# Substitutions in an 80-residue minibinder against a YgiT-type zinc finger protein

## The covered surface

The target was the YgiT-type zinc finger protein from Paenibacillus, or possibly one domain of it. No assay was run: the structures, like every effect on binding, were computed by models.

Target sequence: MRKTCRCGHVMELELRTVVYAKRVEIRNVPVFACTDCVSYEVLQPVKPDLKECISTLGEQPSKQDVSFGERNELADLFHEQLLAWPDATDREMEHRMQHAVEERINLLLDIMGYAQKSNDEEWIETTQRRLGQLSGFVWQAHFSNAV

Starting binder sequence: QLNIDRLVQFFAQEYPEMSEEELESLKEFLENGGLHEMLSLAYIAEQFGQFDESNEEFMELYRLEIRLNEDEEEREARRQ

Predicted structure:
Amino acid sequence: MRKTCRCGHVMELELRTVVYAKRVEIRNVPVFACTDCVSYEVLQPVKPDLKECISTLGEQPSKQDVSFGERNELADLFHEQLLAWPDATDREMEHRMQHAVEERINLLLDIMGYAQKSNDEEWIETTQRRLGQLSGFVWQAHFSNAV
Amino acid sequence: QLNIDRLVQFFAQEYPEMSEEELESLKEFLENGGLHEMLSLAYIAEQFGQFDESNEEFMELYRLEIRLNEDEEEREARRQ
Repeated sequence: MRKTCRCGHVMELELRTVVYAKRVEIRNVPVFACTDCVSYEVLQPVKPDLKECISTLGEQPSKQDVSFGERNELADLFHEQLLAWPDATDREMEHRMQHAVEERINLLLDIMGYAQKSNDEEWIETTQRRLGQLSGFVWQAHFSNAV
Repeated sequence: QLNIDRLVQFFAQEYPEMSEEELESLKEFLENGGLHEMLSLAYIAEQFGQFDESNEEFMELYRLEIRLNEDEEEREARRQ
């Protein structure tokens, strides 16, 4: 899982800790890190949830730890794959992530059916949010040139 | 195997402003393996980068610093 850095070298996707206001450690955030320079880029699909997480903490947050996998489904899946297959190559990791995301989307679609059948509004909303985190970037990427 | 019909239904419900033409375009994209291609995280990052603030602006605006993850033992020792 790689992209090209502005410096021309490879960036690799890693999990990093994002420290907010020198008080909050937001752990396991997916970040592209350059192999040659000090450049970093937060994975774009997870940035909205990271911004929302920071927003809920306030301007003067208390000292605390946050696991970002609890806030973003894609980050949660990436963390799970890294733990399960620590020696996976980049190509193997891409395939495992592809399968994991598809499997989780199908599971959440099934859960949505049960939540809707139960008329449980909170469960429906939670499931919609989780589905959006895994599939919302498909919408944005496919139609990014529309506006 | 991804359930494309149900996923497109989810998008139709979540984004009611999408036209039938847009939904058909999305369905065709997904049927042609578009999700697999986009789930390559390198591809996703490349496609989205041109429409967002720079990473430097983001880090400054939100008062963020990045560092390596600590393992559990290191974190526990620091907190004692």

The starting binder covered two kinds of target surface. The first was helical and largely hydrophobic, with Ile105, Leu109, Leu131, Phe137, Trp139 and Phe143 facing the binder's first three helices. The second combined a strand and a helix. There the binder's only strand paired with the target backbone around Val19, while its fourth helix lay near Lys47, Leu50 and Lys51 of the target. Charged target residues, among them Glu25, Glu102 and Asp110, bordered these areas.

Each candidate below was built on the parent, meaning the best design up to that point.

## R67D

Arg67 of the binder sat in the loop after the strand. Its backbone paired with the backbone of target Thr17, and its side chain lay against Thr17 and Val19 and formed a salt bridge with Glu25. On the matter of R67D, binding was predicted to improve, and the candidate became the parent. Asp67 kept the backbone pairing and the contact with Thr17, but it lost the salt bridge and placed a second negative charge near Glu25. The contacts at this position do not explain the gain.

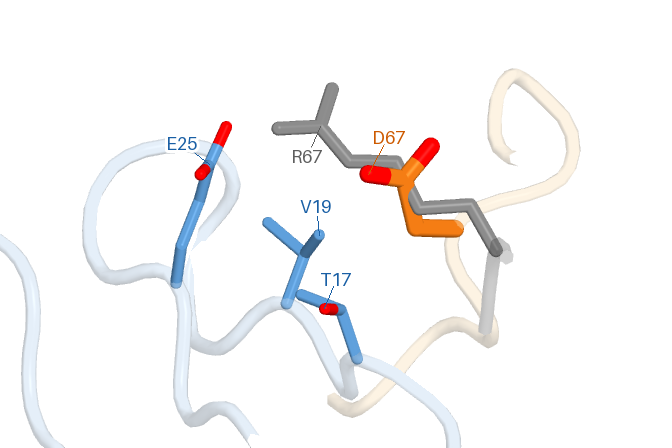
R67D, with the old side chain in gray, the new one in orange and the target's Thr17, Val19 and Glu25 in blue. Here and below, any dashes link polar atoms that lie close in one sampled model; only those that persist from model to model count as bonds in the text.

## L2F, L39H and I66K

Three hydrophobic binder residues changed together. Leu2, in the N-terminal loop, touched target Glu102 and Ile105. Leu39, in helix 3, lay against Gln98, Val101 and Phe137. Ile66, in the strand, met Val31 and Tyr40. The combination was predicted to disfavor complex formation strongly, and the parent was kept. The model could not place this candidate reliably on the target, so no new contacts can be read. Putting a polar histidine and a charged lysine on hydrophobic surface probably hurt, but the three effects cannot be separated.

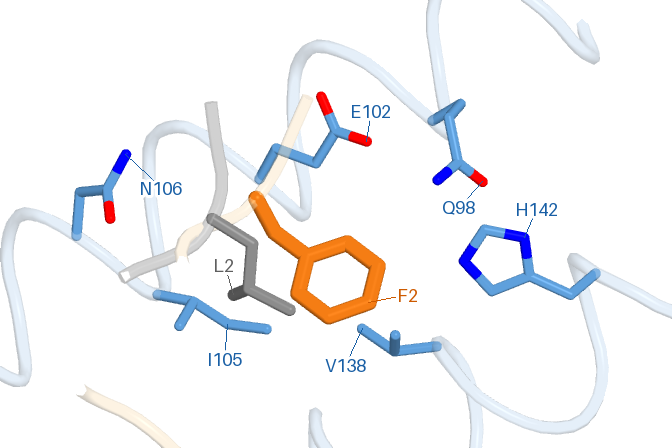
L2F, with the target's Gln98, Glu102, Ile105, Asn106, Val138 and His142.

## F29Y, Y62Q and E70D

Phe29, in helix 2, lay against target Val138 and His142. Tyr62, in helix 4, covered part of Lys51. Glu70, in helix 5, hydrogen-bonded to both the side chain and the backbone of Thr17. This variant of the binder was predicted to lose affinity, and the parent stayed. Tyr29 and Gln62 kept their predecessors' partners, whereas Asp70 only grazed Arg16 and Thr17 and made neither hydrogen bond. Aspartate's shorter side chain may account for that local loss, though the overall result belongs to all three substitutions.

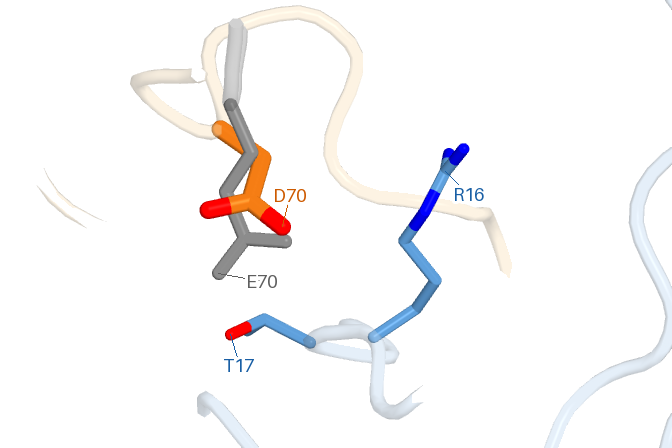
E70D, with the target's Arg16 and Thr17.

## E70W

The same Glu70, with its two hydrogen bonds to target Thr17, was replaced alone by a large aromatic residue. Versus the parent, E70W was predicted to bind about equally well, and it was not carried forward. Trp70 gave up both hydrogen bonds and lay against Val19 instead. The new hydrophobic contact possibly offset the lost polar ones.

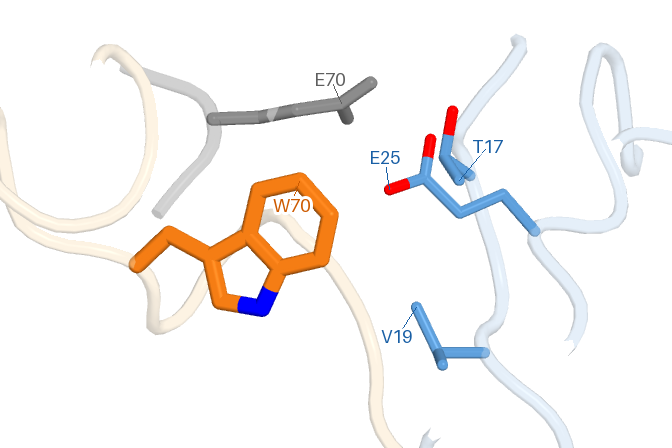
E70W, with the old binder laid onto the new pose and the target's Thr17, Val19 and Glu25.

## Y62H

Tyr62 was also tested alone; in the parent it rested on target Lys51. Y62H in the binder was predicted to weaken binding to the target, and the parent was retained. His62 still touched Lys51. Its smaller, more polar ring probably covered the lysine less well than tyrosine did.

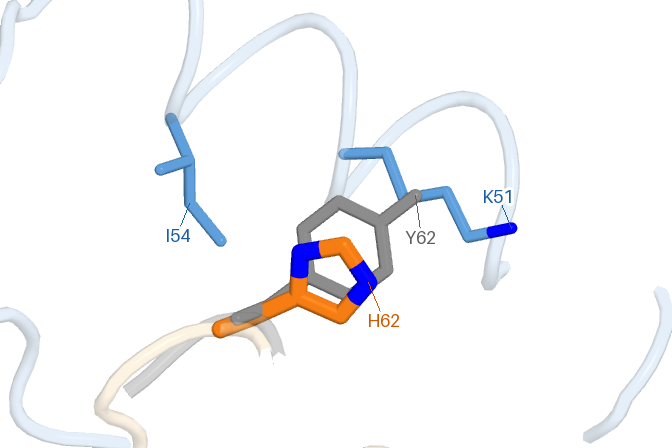
Y62H, with the target's Lys51 and Ile54.

## L2F, F10I and R79D

Leu2 again contacted target Glu102 and Ile105. Phe10, in helix 1, lay against Gln128 and Leu131, and Arg79, near the C-terminus, made only marginal contact with Leu82 and Pro86. On the matter of this combination, binding was predicted to suffer severely, and the parent was unchanged. Again the model found no dependable placement, so the new side chains cannot be assigned partners. Loss of the aromatic ring at position 10 may have contributed, but no substitution can be singled out.

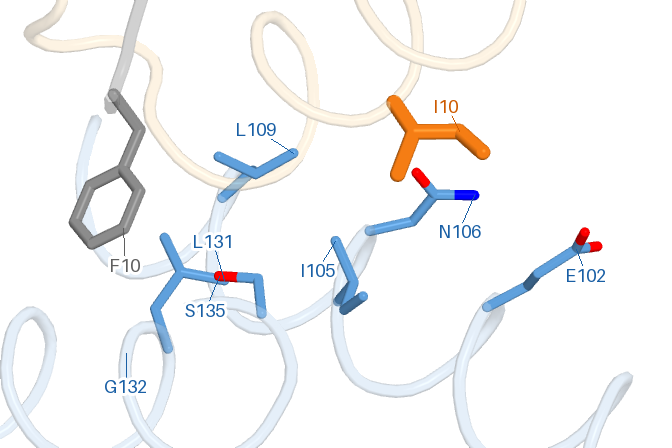
F10I, with the variant laid onto the earlier design's pose and the target's Glu102, Ile105, Asn106, Leu109, Leu131, Gly132 and Ser135.

## E14Q, F58Y and I66R

Glu14, in helix 1, hydrogen-bonded to target Gln128. Phe58, in helix 4, spanned Val42, Lys47, Leu50 and Lys51, and Ile66 lay against Val31 and Tyr40. Together the substitutions were predicted to disfavor complex formation, and they were dropped. Gln14 kept its hydrogen bond, Tyr58 retained only Lys51, and Arg66 found no steady partner. The binder also shifted, and its Asn55 lost its hydrogen bonds to the backbone of Tyr40 and Val42. A charged arginine was probably a poor substitute for isoleucine beside Val31 and Tyr40, although the loss remains shared.

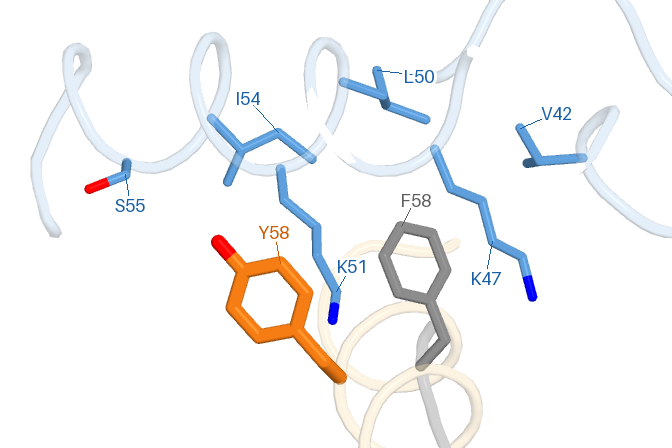
F58Y, with the target's Val42, Lys47, Leu50, Lys51, Ile54 and Ser55.

## F10W and D52S

Phe10 contacted target Gln128 and Leu131, while Asp52, in a loop, had no lasting target contact. The double variant was predicted to keep its affinity, with no clear change, and the parent stayed. Trp10 added contacts with Leu109 and Gly132 and a hydrogen bond to Gln128, and Ser52 hydrogen-bonded to Gln44. Why these additions brought no predicted gain is not evident from the contacts.

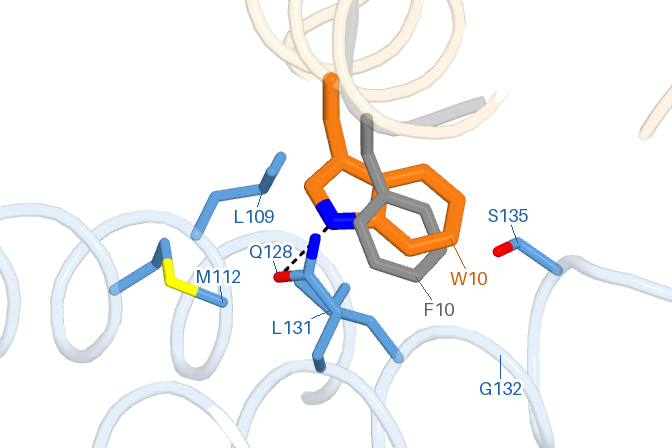
F10W, with the target's Leu109, Met112, Gln128, Leu131, Gly132 and Ser135.

## E22R

Glu22, in helix 2, lay against target Phe143. Versus the parent, E22R was predicted to bind worse, and it was set aside. Arg22 touched the same phenylalanine, so the contacts do not explain the loss. The reversed charge is the plainest chemical difference.

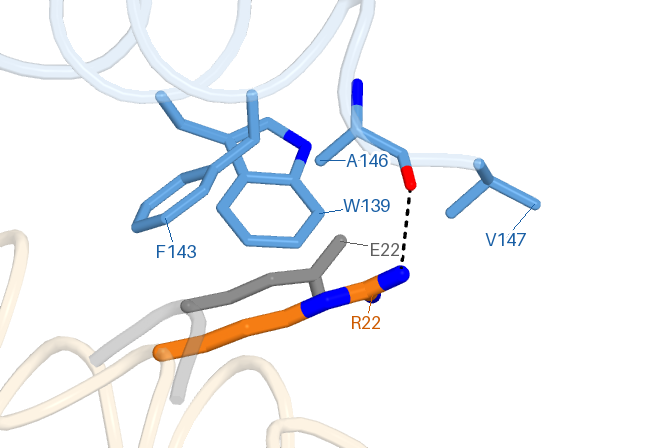
E22R, with the target's Trp139, Phe143, Ala146 and Val147.

## L2A, N3K and Y62F

Leu2 lay against target Glu102 and Ile105, the backbone of Asn3 hydrogen-bonded to Asn106, and Tyr62 covered Lys51. These three substitutions in the binder were predicted to weaken binding greatly, and the parent was kept. No trustworthy placement emerged, so no new contacts can be described. Alanine offers less hydrophobic surface than leucine, which may have mattered at position 2, but the contributions are not separable.

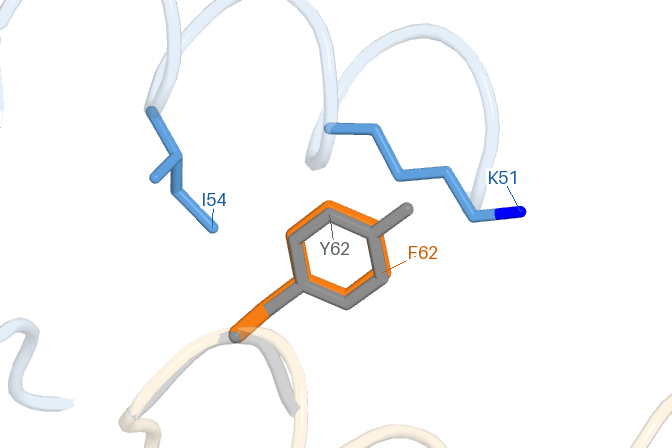
Y62F, with the target's Lys51 and Ile54.

## S25D and I66F

Ser25, in helix 2, hydrogen-bonded to target His142, and Ile66 met Val31 and Tyr40. On the matter of this pair, binding was predicted to suffer, and neither substitution was carried forward. Asp25 only brushed His142 and Phe143, without the hydrogen bond. Phe66 reached more of the target, adding Val18, Glu41 and Val42. The lost hydrogen bond may have outweighed the added aromatic contact, but the pair was not tested apart.

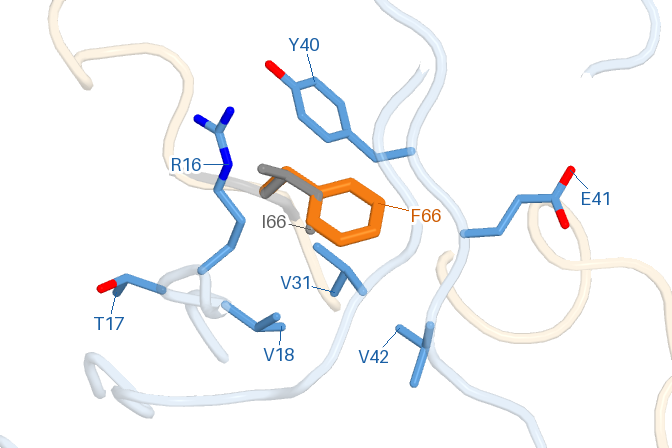
I66F, with the target's Arg16, Thr17, Val18, Val31, Tyr40, Glu41 and Val42.

## L7M

Leu7, in helix 1, lay against target Ile105. L7M was predicted to disfavor complex formation, and the parent remained. Met7 held Ile105 and also touched Ser135. The contacts therefore give no reason for the loss.

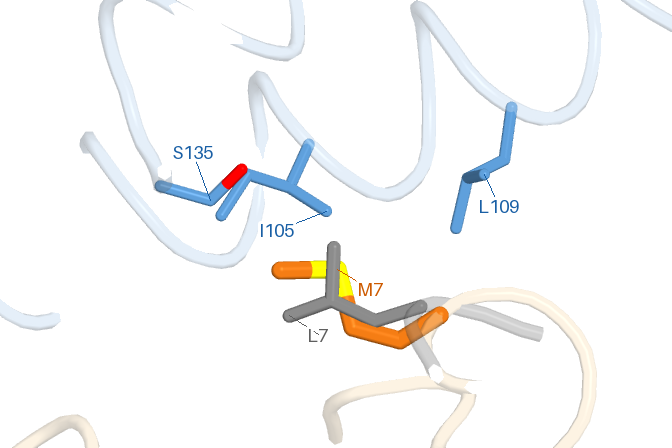
L7M, with the target's Ile105, Leu109 and Ser135.

## M59W, R63D and E70H

Met59, in helix 4, touched target Tyr40. Arg63 lay against Tyr20 and Ala21, paired with Ala21 through its backbone, and used its side chain to hydrogen-bond to the backbone of Glu59. Glu70 held Thr17. The triple variant was predicted to keep its affinity, and the parent was not replaced. Trp59 spread over Val18, Tyr40 and Val42 and hydrogen-bonded to the backbone of Tyr40. Asp63 lost the link to Glu59 but kept its other contacts, while His70 had no steady partner. The large aromatic at position 59 possibly compensated for the lost hydrogen bonds.

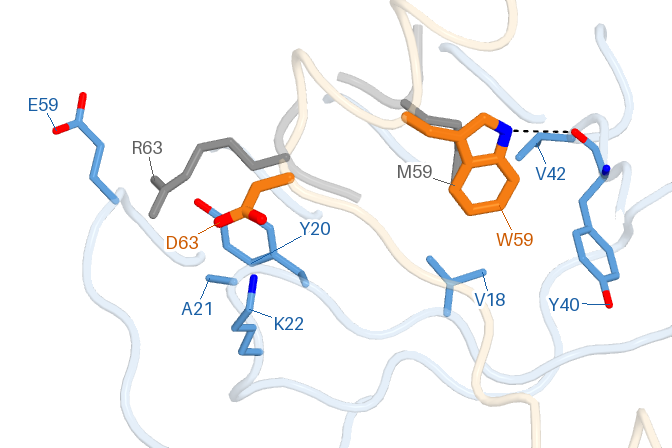
R63D and M59W, with the target's Val18, Tyr20, Ala21, Lys22, Tyr40, Val42 and Glu59.

## L64E

Leu64, in the binder's strand, sat among target Val18, Tyr20, Leu50 and Ile54. Versus the parent, L64E was predicted to bind worse, and it was rejected. Glu64 made no steady target contact, the binder shifted, and neighboring Arg63 lost its contacts with Tyr20 and Ala21. A negative charge was probably unsuited to this mostly hydrophobic site.

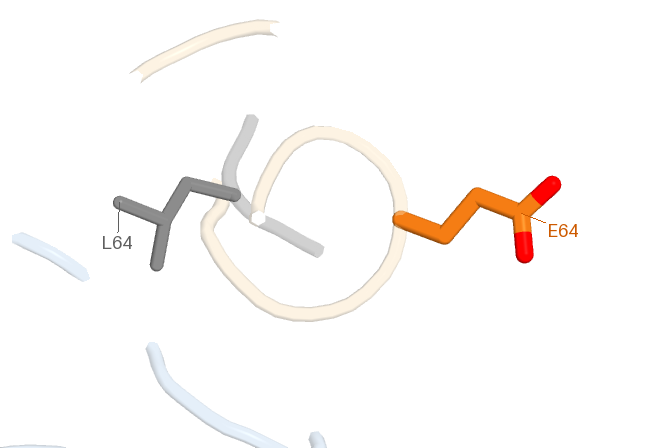
L64E, with the old binder laid onto the new pose and no target residue close enough to be drawn.

## R6Y

Arg6, in helix 1, formed a salt bridge with target Asp110 and hydrogen-bonded to the backbone of Leu109. R6Y in the binder was predicted to weaken binding to the target, and the parent stayed. Tyr6 kept only the contact with Leu109. An uncharged tyrosine cannot replace the salt bridge, which likely explains the loss.

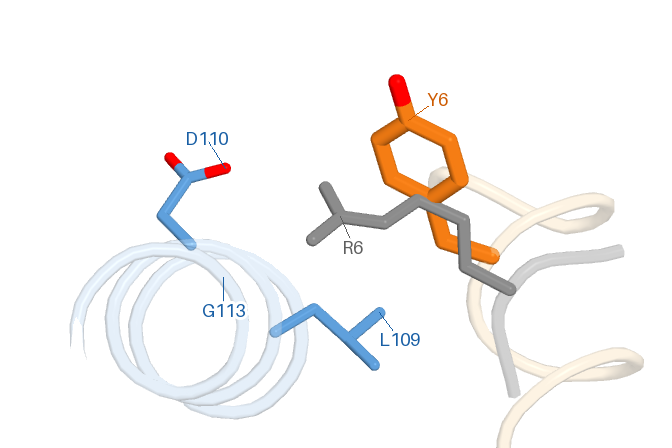
R6Y, with the target's Leu109, Asp110 and Gly113.

## F10W, Y43F and F58W

Phe10 contacted target Gln128 and Leu131, Tyr43 in helix 3 had no steady partner, and Phe58 spanned Val42, Lys47, Leu50 and Lys51. On the matter of this combination, binding was predicted to improve, and all three substitutions entered the parent. Trp10 added Leu109 and Gly132. Phe43 lay among Met1, Leu13, Leu43, Leu74 and Met97, and its backbone paired with that of Arg2. Trp58 kept only Lys47 and Leu50. Removing tyrosine's hydroxyl probably suited the hydrophobic surroundings of position 43, but the gain belongs to the set.

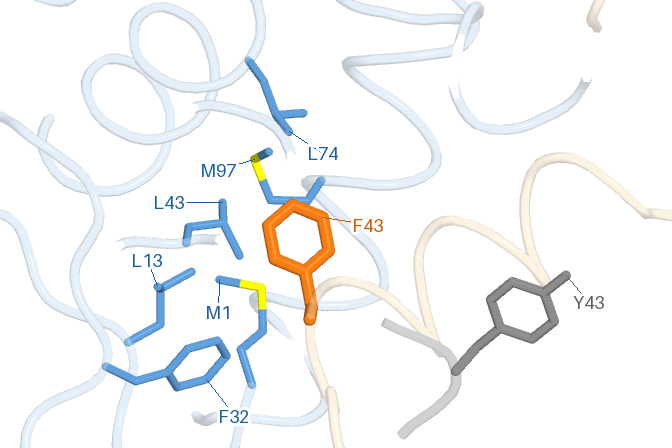
Y43F, with the old binder laid onto the new pose and the target's Met1, Leu13, Phe32, Leu43, Leu74 and Met97.

## F48V and R78K

Phe48, in a loop, touched target Pro45. Arg78, in helix 5, hydrogen-bonded to the side chain of Asn28 and the backbone of Leu15. The pair was predicted to leave complex formation essentially unaffected, and the parent was kept. Neither Val48 nor Lys78 made a steady target contact. The lost contacts may have contributed little in this parent.

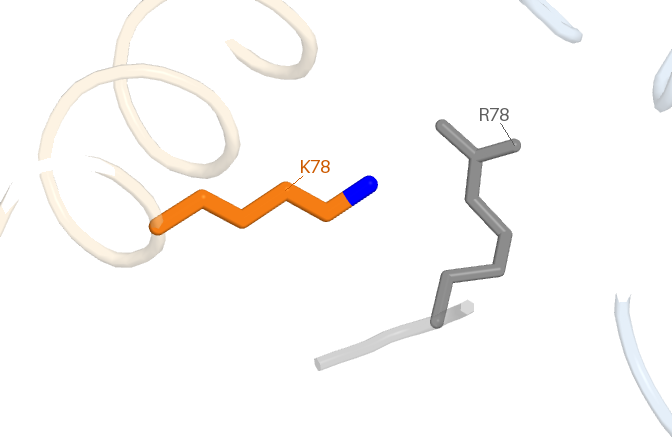
R78K, with the old binder laid onto the new pose and no target residue close enough to be drawn.

## E22M and I66Y

Glu22 lay against target Phe143, and Ile66 met Val31 and Tyr40. This variant of the binder was predicted to lose affinity, and both substitutions were discarded. Met22 touched Trp139 as well as Phe143. Tyr66 kept Tyr40, lost Val31 and hydrogen-bonded to the backbone of Val38. The binder shifted, and both Phe43 and Arg63 lost backbone pairings with the target. The larger side chain at position 66 may have forced the shift, although E22M could also have contributed.

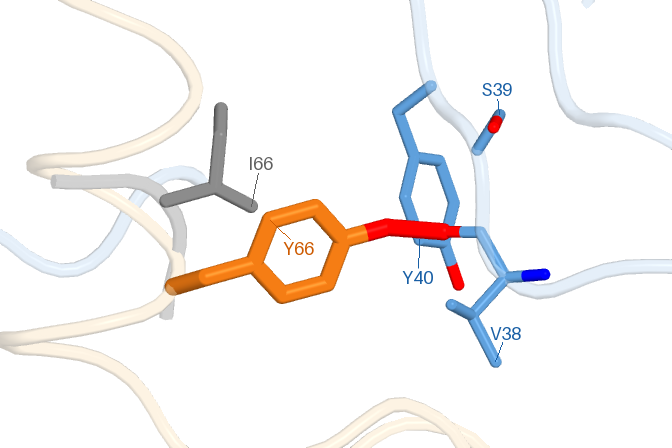
I66Y, with the old binder laid onto the new pose and the target's Val38, Ser39 and Tyr40.

## I44S and A45G

Ile44, at the end of helix 3, only grazed target Arg2, Lys3 and Glu94, and Ala45 beside it touched Lys3. Versus the parent, the double variant was predicted to bind better, and it became the new parent. Ser44 and Gly45 themselves made only slight contacts, with Lys3 and Phe32 among them. Nearby, the backbone of Phe48 hydrogen-bonded to Gln44, and Glu56 formed a salt bridge with Arg6, while Asp52 lost its salt bridge with Lys47. The smaller residues may have let the neighboring segment settle differently; the two were not separated.

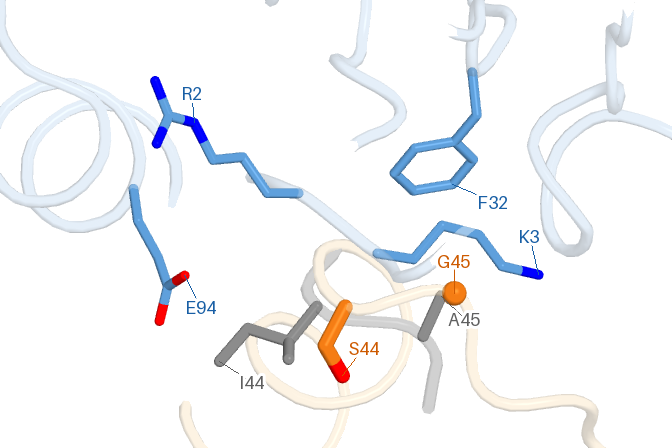
I44S and A45G, with the target's Arg2, Lys3, Phe32 and Glu94.

## The final design

The last candidate was the best overall. It carried R67D, F10W, Y43F, F58W, I44S and A45G, and its predicted binding was far better than that of the starting design.

Final binder sequence: QLNIDRLVQWFAQEYPEMSEEELESLKEFLENGGLHEMLSLAFSGEQFGQFDESNEEWMELYRLEIDLNEDEEEREARRQ

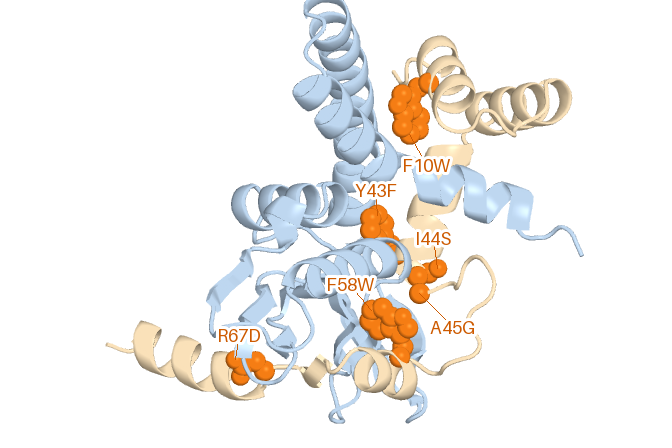
The whole final complex, with the target in pale blue, the binder in pale orange and the side chains that differ from the start as orange spheres.

## What this target wants from a binder

The predictions favored hydrophobic side chains where the binder meets the target's helices. Leu7 was preferred to methionine beside Ile105. Leu2 deserves caution, since every candidate that changed it fared far worse, though always with other substitutions. Position 10 accepted tryptophan, while isoleucine appeared only in a failed combination. Phenylalanine at 43 and tryptophan at 58 came with a gain, but only as part of a set.

On the strand side, Leu64 should stay hydrophobic, as glutamate alone was costly. Ile66 is best left in place: lysine, arginine, phenylalanine and tyrosine all appeared in weaker candidates, though never alone. Tyr62 was preferred to histidine over Lys51.

Charge mattered by location. Arg6 suits Asp110 and should be kept, and Glu22 should not become arginine. Yet aspartate at 67 was favored despite nearby Glu25, a warning against judging by charge pairing alone. Position 70 was more tolerant, with tryptophan about as good as glutamate. Small residues at 44 and 45 were favored as a pair. What to avoid most clearly is charge on the hydrophobic strand surface and the loss of the salt bridge to Asp110.